# Antibody variants against a Streptomyces DUF6415 protein

The target is a DUF6415 family natural product biosynthesis protein from Streptomyces, or possibly one domain of it. The site is a loop and its neighboring helices.

Target sequence: MHRIPVDTVAVLVAKTLVPYNLKPPDGEIEVLRSGLARHGEQLRGEVVRLGRADAAAAALEDWRALIGSGPENSPLGAWNHARALARAVKAFRHVIDSGPTEP

Starting antibody Fv: VH: EVQLVQSGAEVKKPGESLKISCKGSGYTSTAVFIGWVRQMPGKGLEWMGMIIIAASYTRYSPSFQGQVTISADKSITTAYLQWSSLKASDTAMYYCARLGPEDEFTILDPWGQGTLVTVSS VL: DIVMTQTPLSSPVTLGQPASISCRSSQSLLMPGNVNMLSWLQQRPGQPPRLLIYKASNRASGVPDRFSGSGAGTDFTLKISRVEAEDVGVYYCMQDAPLPFTFGGGTKVEIK

This is the structural model for those sequences.
Amino acid sequence: MHRIPVDTVAVLVAKTLVPYNLKPPDGEIEVLRSGLARHGEQLRGEVVRLGRADAAAAALEDWRALIGSGPENSPLGAWNHARALARAVKAFRHVIDSGPTEP
Amino acid sequence: EVQLVQSGAEVKKPGESLKISCKGSGYTSTAVFIGWVRQMPGKGLEWMGMIIIAASYTRYSPSFQGQVTISADKSITTAYLQWSSLKASDTAMYYCARLGPEDEFTILDPWGQGTLVTVSS
Amino acid sequence: DIVMTQTPLSSPVTLGQPASISCRSSQSLLMPGNVNMLSWLQQRPGQPPRLLIYKASNRASGVPDRFSGSGAGTDFTLKISRVEAEDVGVYYCMQDAPLPFTFGGGTKVEIK
Repeated sequence: MHRIPVDTVAVLVAKTLVPYNLKPPDGEIEVLRSGLARHGEQLRGEVVRLGRADAAAAALEDWRALIGSGPENSPLGAWNHARALARAVKAFRHVIDSGPTEP
Repeated sequence: EVQLVQSGAEVKKPGESLKISCKGSGYTSTAVFIGWVRQMPGKGLEWMGMIIIAASYTRYSPSFQGQVTISADKSITTAYLQWSSLKASDTAMYYCARLGPEDEFTILDPWGQGTLVTVSS
Repeated sequence: DIVMTQTPLSSPVTLGQPASISCRSSQSLLMPGNVNMLSWLQQRPGQPPRLLIYKASNRASGVPDRFSGSGAGTDFTLKISRVEAEDVGVYYCMQDAPLPFTFGGGTKVEIK
């Protein structure tokens, strides 16, 4: 049984946070959104587990709104949503990487 | 000043492999985006795809997906276009171009000088 | 893919007279910030393409002011106010949002 490779968080962010006009086809935007949502939820949990929720308060609020509302129903809505997810994921990684918290 | 210098003209036979290069210089940023454009003899321009050099992330035009490989060597700021098995219909001029920053967008500037690839029996 | 339709295919022009090239896209090229991602390229005989106009109306560095771009949405125009001998070549419009980028079929400008 072959395991299909998945993009790392860093790769997903790099593919998404490109100049605006480098928008990929809709099918690839859905792949990016799905991967960012999955990894972002794992990272959101890690931010909370590490006691870093205050440091990531803005990103956590953005994440909740993005996941709750989904993309706007407009020609660029899916692309804008993917980019917003990527920014939140990047912020979660920054907070996690900024330093350990010893419980 | 950003400059793109492409590898020299190639004369090949059908079935042979080929890798051509586009070396950039003068960059002020590590975010380098290179596109490839084909021009068949006497024809217009066709977008083949692009690469984000730092991430080795490649986006192909549907017409070229599976027909060529776009790759890069970040250490020497070079993008590549390659074929595993050339066809006579691959005879064309191939250009690279930088997707240079312009506010929140990119623009195709500059262009390389072109690499003529001739594939004939 | 966005289809770019360029007219005319050939534009023979008397030296010193104006030339006008039209480009129409199958979809709006409007992006956030009221930006139209439409470029014009010049390809002189035997030379690589050269960027003339970006974002529909901005001249690239070193491009003479006799070249101007206009239009929005799906309809765009390149004008050369007074054609000079060095302007001979093929002109392409190109949409540069979204991927994959697509080109018009080209317009050959020549001196008659």

Every structure here is modeled, and every effect on binding is a prediction, not a measurement. Numbering runs sequentially along each chain.

Initially, heavy-chain F33, M50, L99 and T106 and light-chain L99 and F101 surround target L22, and both chains touch target Y20 and N21. This design is the current lead until a candidate outranks it.

## Heavy-chain A to I at position 55 and R to L at 59

What do two branched hydrophobic residues do in CDR-H2?

Predicted affinity rises, and both changes carry forward. I55 rests against target A14, which alanine only grazed. L59 keeps the contact with target P24 but gives up a salt bridge to E28, and heavy-chain T106 loses one hydrogen bond to target N21. Added nonpolar packing may outweigh these losses.

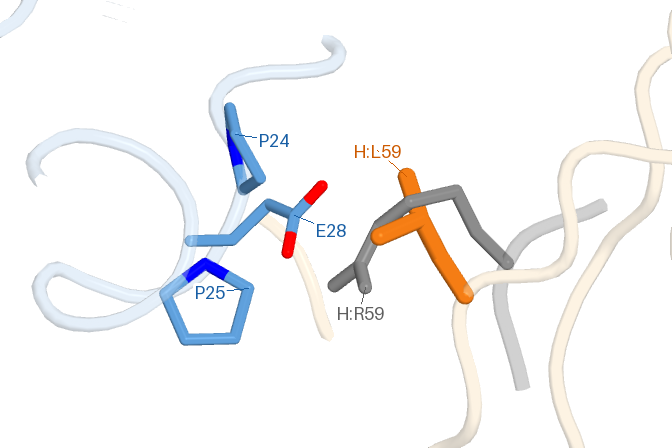
Heavy-chain R to L at position 59, with the old side chain gray, the new one orange, and target P24, P25 and E28 blue. These views use one predicted model apiece and draw its polar contacts as dashes; the discussion ignores those that don't recur across predictions.

## Heavy-chain A to D at position 54 and T to G at 106; light-chain M to I at 37 and D to G at 96

How does a candidate with glycine in both CDR3 loops fare?

It comes out far behind in the prediction. G106 loses threonine's packing with target P19 and L22 and its backbone hydrogen bond to N21. I37 also leaves target N21, G96 stays bonded to it, and position 54 remains out of contact. Glycine may loosen CDR-H3, whose hold on target Y20 also goes.

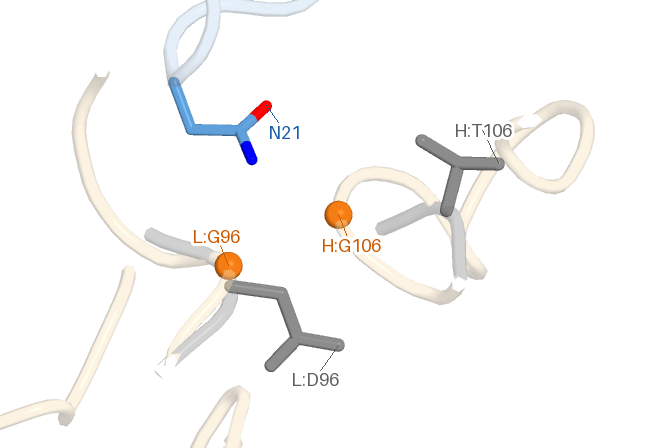
Heavy-chain T to G at position 106 and light-chain D to G at 96 near target N21, with the old binder overlaid on the new pose.

## Heavy-chain M to Y at position 50, Y to S at 57, L to V at 59 and T to M at 106

What follows from redistributing bulk across CDR-H2 and CDR-H3?

The calculation strongly disfavors it. S57 loses tyrosine's packing and hydrogen bond with target E28, and V59 no longer reaches target P24. Y50 and M106 preserve the earlier contacts, so the shortened side chains are the likelier cause.

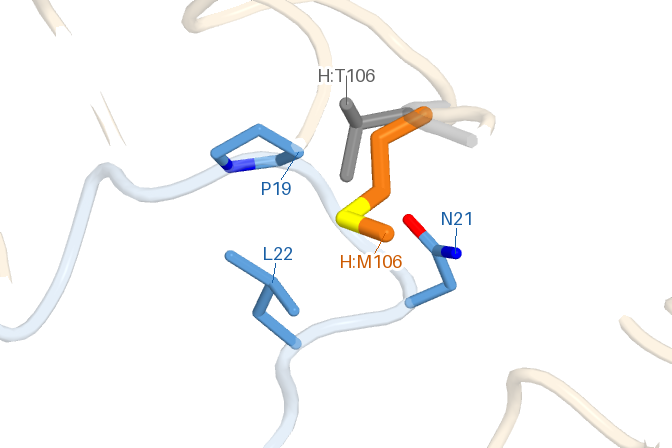
Heavy-chain T to M at position 106, with target P19, N21 and L22.

## Heavy-chain F to A at position 33, I to V at 55 and Y to M at 57; light-chain P to A at 32

What if these interface residues all shrink?

Predicted affinity falls sharply, and no reliable pose emerges. In the current lead, F33 touches target V18, P19 and L22, I55 and Y57 meet the helices, and P32 touches target Y20 and L76. Trimming them together probably removes too much support.

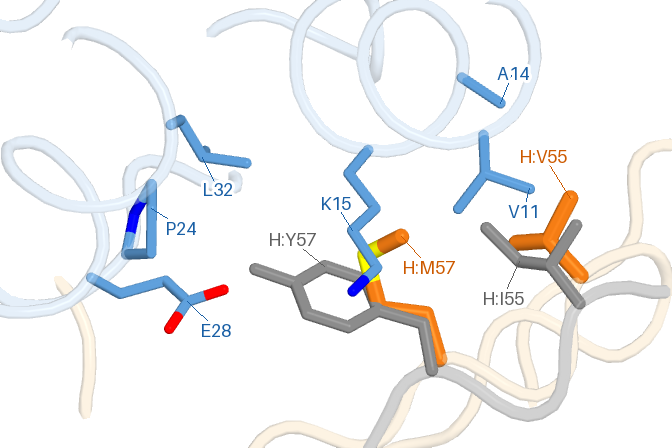
Heavy-chain Y to M at position 57 and I to V at 55, overlaid on the earlier pose, with target V11, A14, K15, P24, E28 and L32.

## Heavy-chain T to A at position 106

Does alanine suit this CDR-H3 position?

It is expected to help, and it joins the current lead. Like threonine, it contacts target P19 and L22 and hydrogen-bonds to N21 through its backbone. Other contacts shift, with heavy-chain I55 gaining target K15 and light-chain M31 replacing M37 and A97 against target N21. A methyl group may fill this space without the cost of burying a hydroxyl.

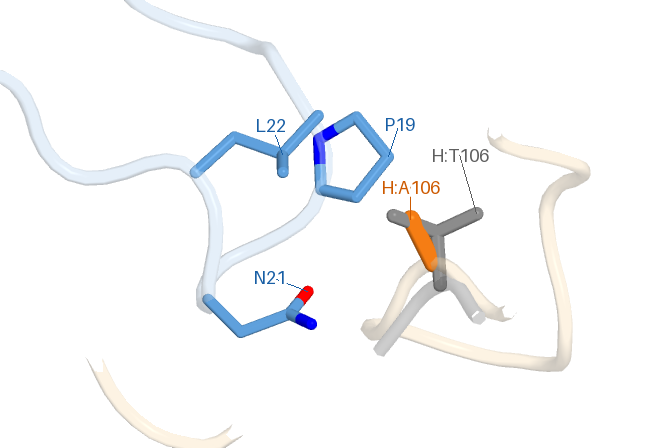
Heavy-chain T to A at position 106, with target P19, N21 and L22.

## Heavy-chain F to I at position 33, I to Y at 52 and L to R at 59; light-chain P to Q at 98

What happens when CDR-H1 loses a ring and CDR-H2 gains one?

This candidate comes out ahead in the prediction, and all four changes are kept. Y52 lies against target A14 and V18, which isoleucine scarcely reached, while I33 retains only target L22. R59 touches target P24 and adds hydrogen bonds to the backbone of L22 and K23. Q98, like proline, just brushes target N21. Y52 and R59 plausibly contribute, though neither is tested alone.

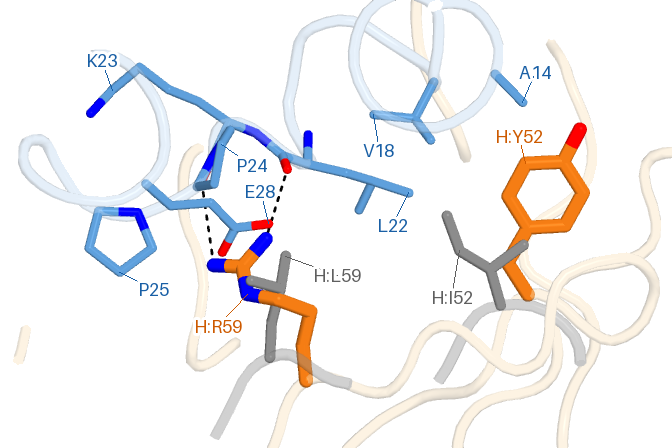
Heavy-chain L to R at position 59 and I to Y at 52, with target A14, V18, L22, K23, P24, P25 and E28.

## Heavy-chain I to S at position 55, Y to A at 57 and E to A at 104; light-chain P to V at 32

How do shorter heavy-chain side chains combine with valine in CDR-L1?

They are predicted to destabilize the complex severely, leaving its geometry uncertain. In the current lead, I55 now touches target V11, Y57 meets target K15 and E28, and E104 and P32 engage target Y20. Lost helix coverage is one possible explanation.

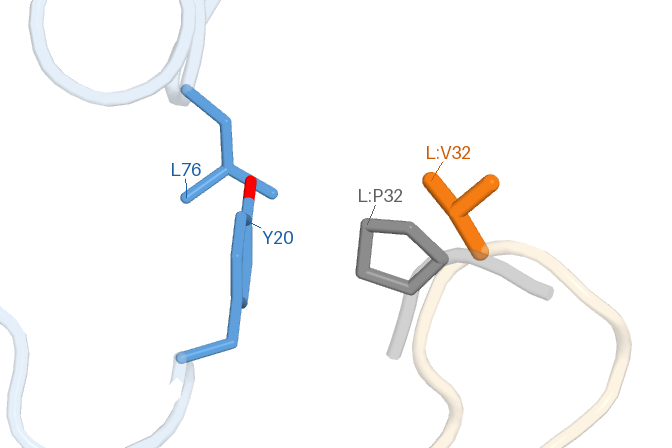
Light-chain P to V at position 32, overlaid on the earlier pose, with target Y20 and L76.

## Heavy-chain Y to M at position 52 and I to K at 55

Do flexible side chains suit CDR-H2?

These are expected to hurt considerably. M52 keeps target V18 but loses A14, K55 shifts from target V11 to A14, and heavy-chain I33 leaves target L22. This nonpolar helix face may fit a ring and a branched hydrocarbon better than flexible or charged groups.

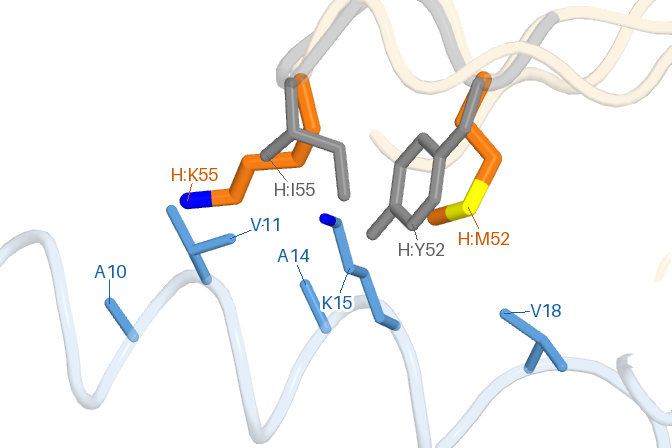
Heavy-chain Y to M at position 52 and I to K at 55, with target A10, V11, A14, K15 and V18.

## Heavy-chain A to D at position 31 and A to V at 106; light-chain M to F at 31 and F to Y at 101

What does more bulk around the target loop do?

Predicted affinity falls. V106 adds target L22, F31 adds target L76, and Y101 trades target L22 for hydrogen bonds to N21, while heavy-chain position 31 stays out of contact. However, heavy-chain I33, Y52 and I55 lose target L22, A14 and V11 respectively, suggesting that the new contacts displace more useful ones.

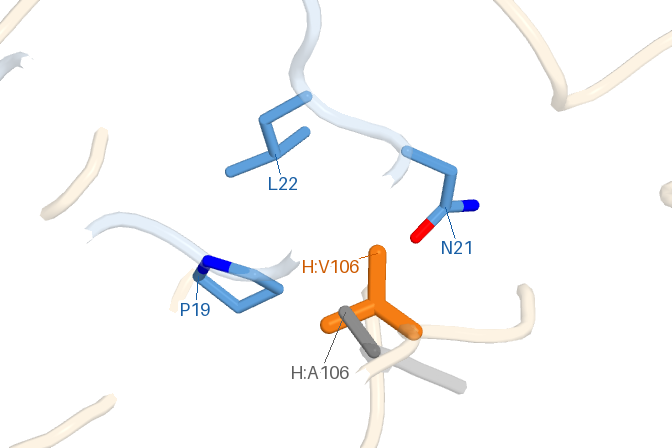
Heavy-chain A to V at position 106, with target P19, N21 and L22.

## Light-chain P to L at position 32

How does leucine compare with proline in CDR-L1?

The prediction is about level, so proline stays. Leucine keeps target Y20 but loses L76, and heavy-chain I33 slips off target L22. Neither lost contact appears essential here.

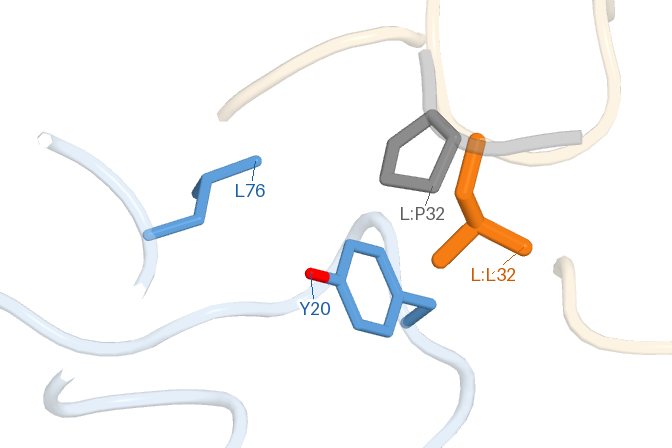
Light-chain P to L at position 32, with target Y20 and L76.

## Light-chain D to S at position 96

Does this CDR-L3 charge matter?

Predicted affinity hardly moves, and the current lead stands. Both residues hydrogen-bond to target N21 through their backbone, which probably makes the charge dispensable.

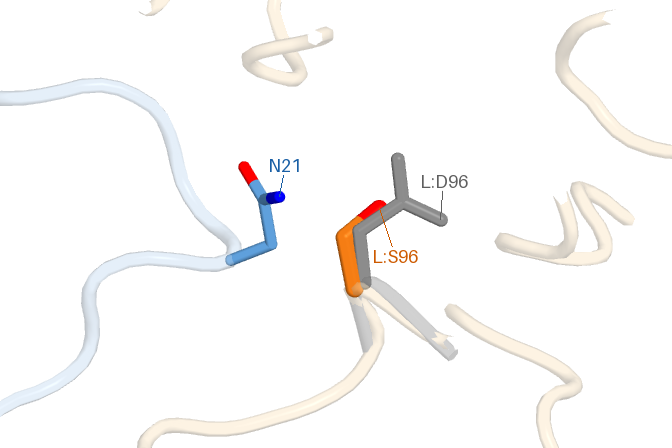
Light-chain D to S at position 96, with target N21.

## Heavy-chain Y to D at position 52 and I to V at 55

How does the target helix take an acid and a valine?

The pair is disfavored by the calculation. V55 still meets target V11, but D52 only skims target A14 and V18, and light-chain F101 loses target L22. A short, charged group seems a poor substitute for a ring on this nonpolar patch.

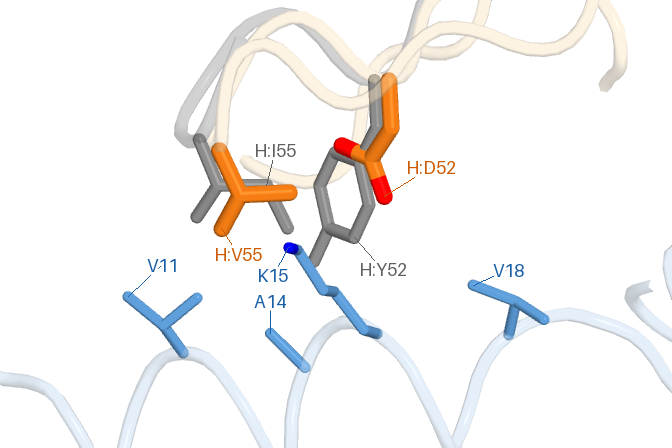
Heavy-chain I to V at position 55 and Y to D at 52, with target V11, A14, K15 and V18.

## Heavy-chain F to W at position 105

What does a larger ring do in CDR-H3?

It is roughly neutral in the calculation and is not kept. Tryptophan lies against target Y20 and N21 as phenylalanine does, while light-chain M31 loses target N21. The extra surface finds no new partner.

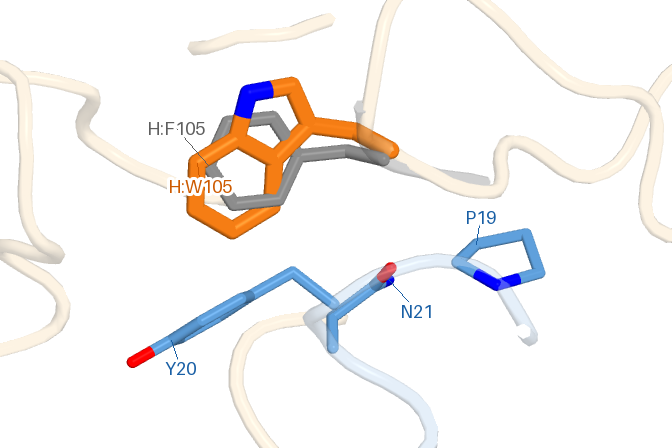
Heavy-chain F to W at position 105, with target P19, Y20 and N21.

## Heavy-chain M to L at position 50, R to E at 59, E to L at 104 and F to N at 105

What comes of rearranging charge in CDR-H2 and CDR-H3?

Predicted affinity falls steeply. E59 loses arginine's hydrogen bonds to the target backbone and most contact with P24, and target E28 may repel it. N105 gives up target Y20 but bonds to the N21 backbone, L104 adds packing with target Y20, and L50 keeps target L22. The charge reversal is a plausible but unisolated cause.

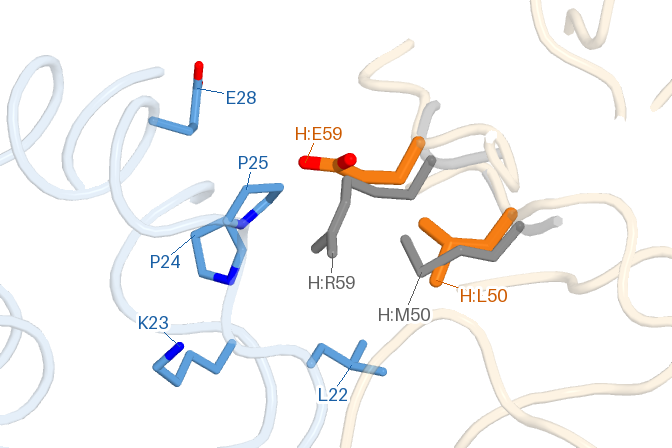
Heavy-chain R to E at position 59 and M to L at 50, with target L22, K23, P24, P25 and E28.

## Heavy-chain I to M at position 33, M to E at 50 and Y to G at 52; light-chain D to Y at 96

How does a candidate with an acid beside target L22 fare?

It lands far behind in the prediction, with no dependable pose. E50 would put charge against a leucine, and G52 removes the ring covering target A14 and V18. Either could hurt, and the effects of M33 and Y96 cannot be separated from theirs.

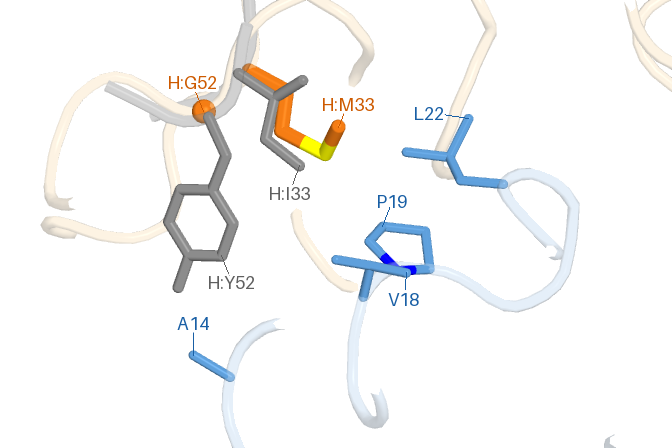
Heavy-chain I to M at position 33 and Y to G at 52, overlaid on the earlier pose, with target A14, V18, P19 and L22.

## Heavy-chain I to V at position 33, M to P at 50 and Y to D at 52; light-chain F to L at 101

What if smaller residues line the pocket for target L22?

The set is strongly disfavored by the calculation. Positions 33, 50 and 101 all lose steady contact with target L22, and position 52 loses target A14 and V18. The pocket probably becomes too loose, and proline may also distort the backbone.

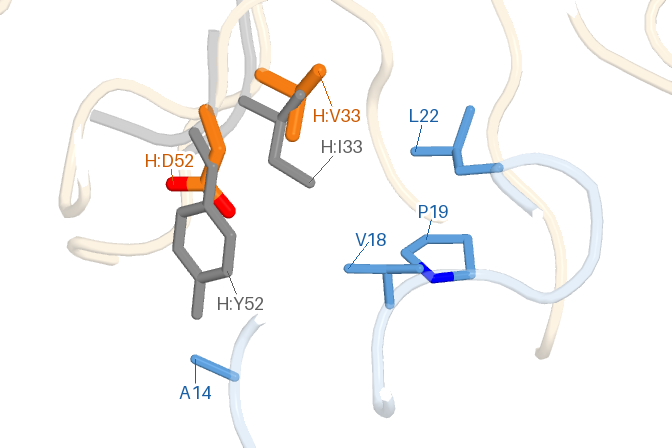
Heavy-chain I to V at position 33 and Y to D at 52, with target A14, V18, P19 and L22.

## Heavy-chain Y to F at position 57; light-chain M to E at 31, A to S at 97 and Q to L at 98

How does removing a CDR-H2 hydroxyl combine with these light-chain changes?

Together they are expected to hurt. F57 keeps target K15 but loses the packing and hydrogen bond with E28. E31 largely withdraws from target Y20 and N21, while positions 97 and 98 remain marginal. Heavy-chain R59 exchanges its bonds to the target backbone for a salt bridge with E28, which apparently does not compensate.

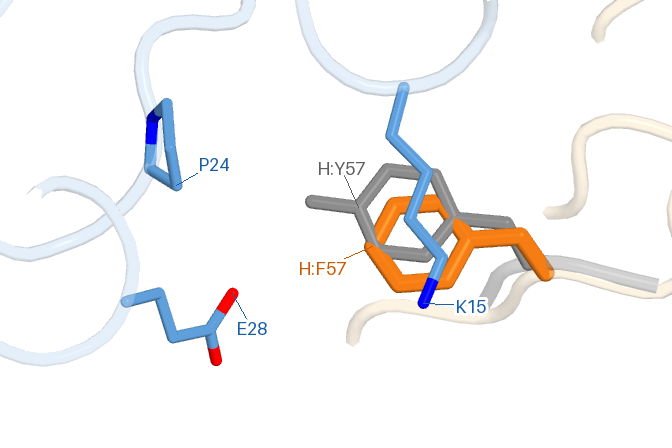
Heavy-chain Y to F at position 57, with target K15, P24 and E28.

## The final design and what the target wants

The best candidate overall is the current lead, far ahead of the start in the prediction and with a confidently modeled interface. It carries heavy-chain F to I at position 33, I to Y at 52, A to I at 55 and T to A at 106, plus light-chain P to Q at 98. Heavy-chain position 59 is arginine again.

Final sequence: VH: EVQLVQSGAEVKKPGESLKISCKGSGYTSTAVIIGWVRQMPGKGLEWMGMIYIAISYTRYSPSFQGQVTISADKSITTAYLQWSSLKASDTAMYYCARLGPEDEFAILDPWGQGTLVTVSS VL: DIVMTQTPLSSPVTLGQPASISCRSSQSLLMPGNVNMLSWLQQRPGQPPRLLIYKASNRASGVPDRFSGSGAGTDFTLKISRVEAEDVGVYYCMQDAQLPFTFGGGTKVEIK

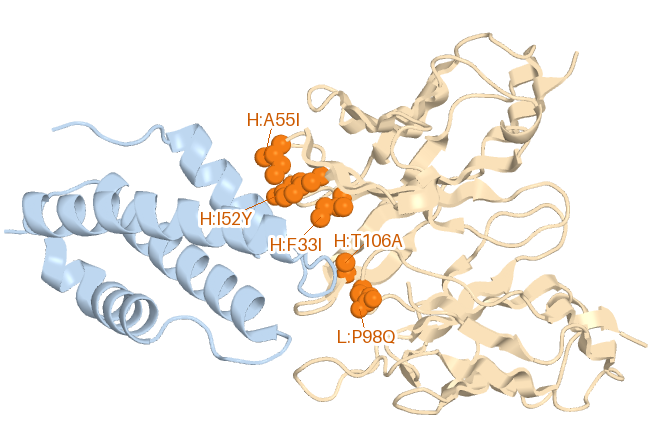
The final complex, with the target pale blue, the binder pale orange and side chains that differ from the start as orange spheres.

The predictions favor a hydrophobic pocket for target L22, formed by heavy-chain I33, M50 and L99 and light-chain L99 and F101. They also favor heavy-chain Y52 and I55 over the nonpolar helix face, Y57 hydrogen-bonding to target E28, and R59 reaching the target loop's backbone.

Around target P19 to N21, they favor alanine at heavy-chain 106, an aromatic ring at heavy-chain 105 and nonpolar residues at light-chain 31 and 32. Heavy-chain 104 and 106 and light-chain 96 supply backbone hydrogen bonds.

They argue against shrinking the pocket lining or heavy-chain Y57, placing charge against nonpolar patches, and using an acid at heavy-chain 59 or glycine at heavy-chain 106. These warnings come from grouped changes, so each is an inference.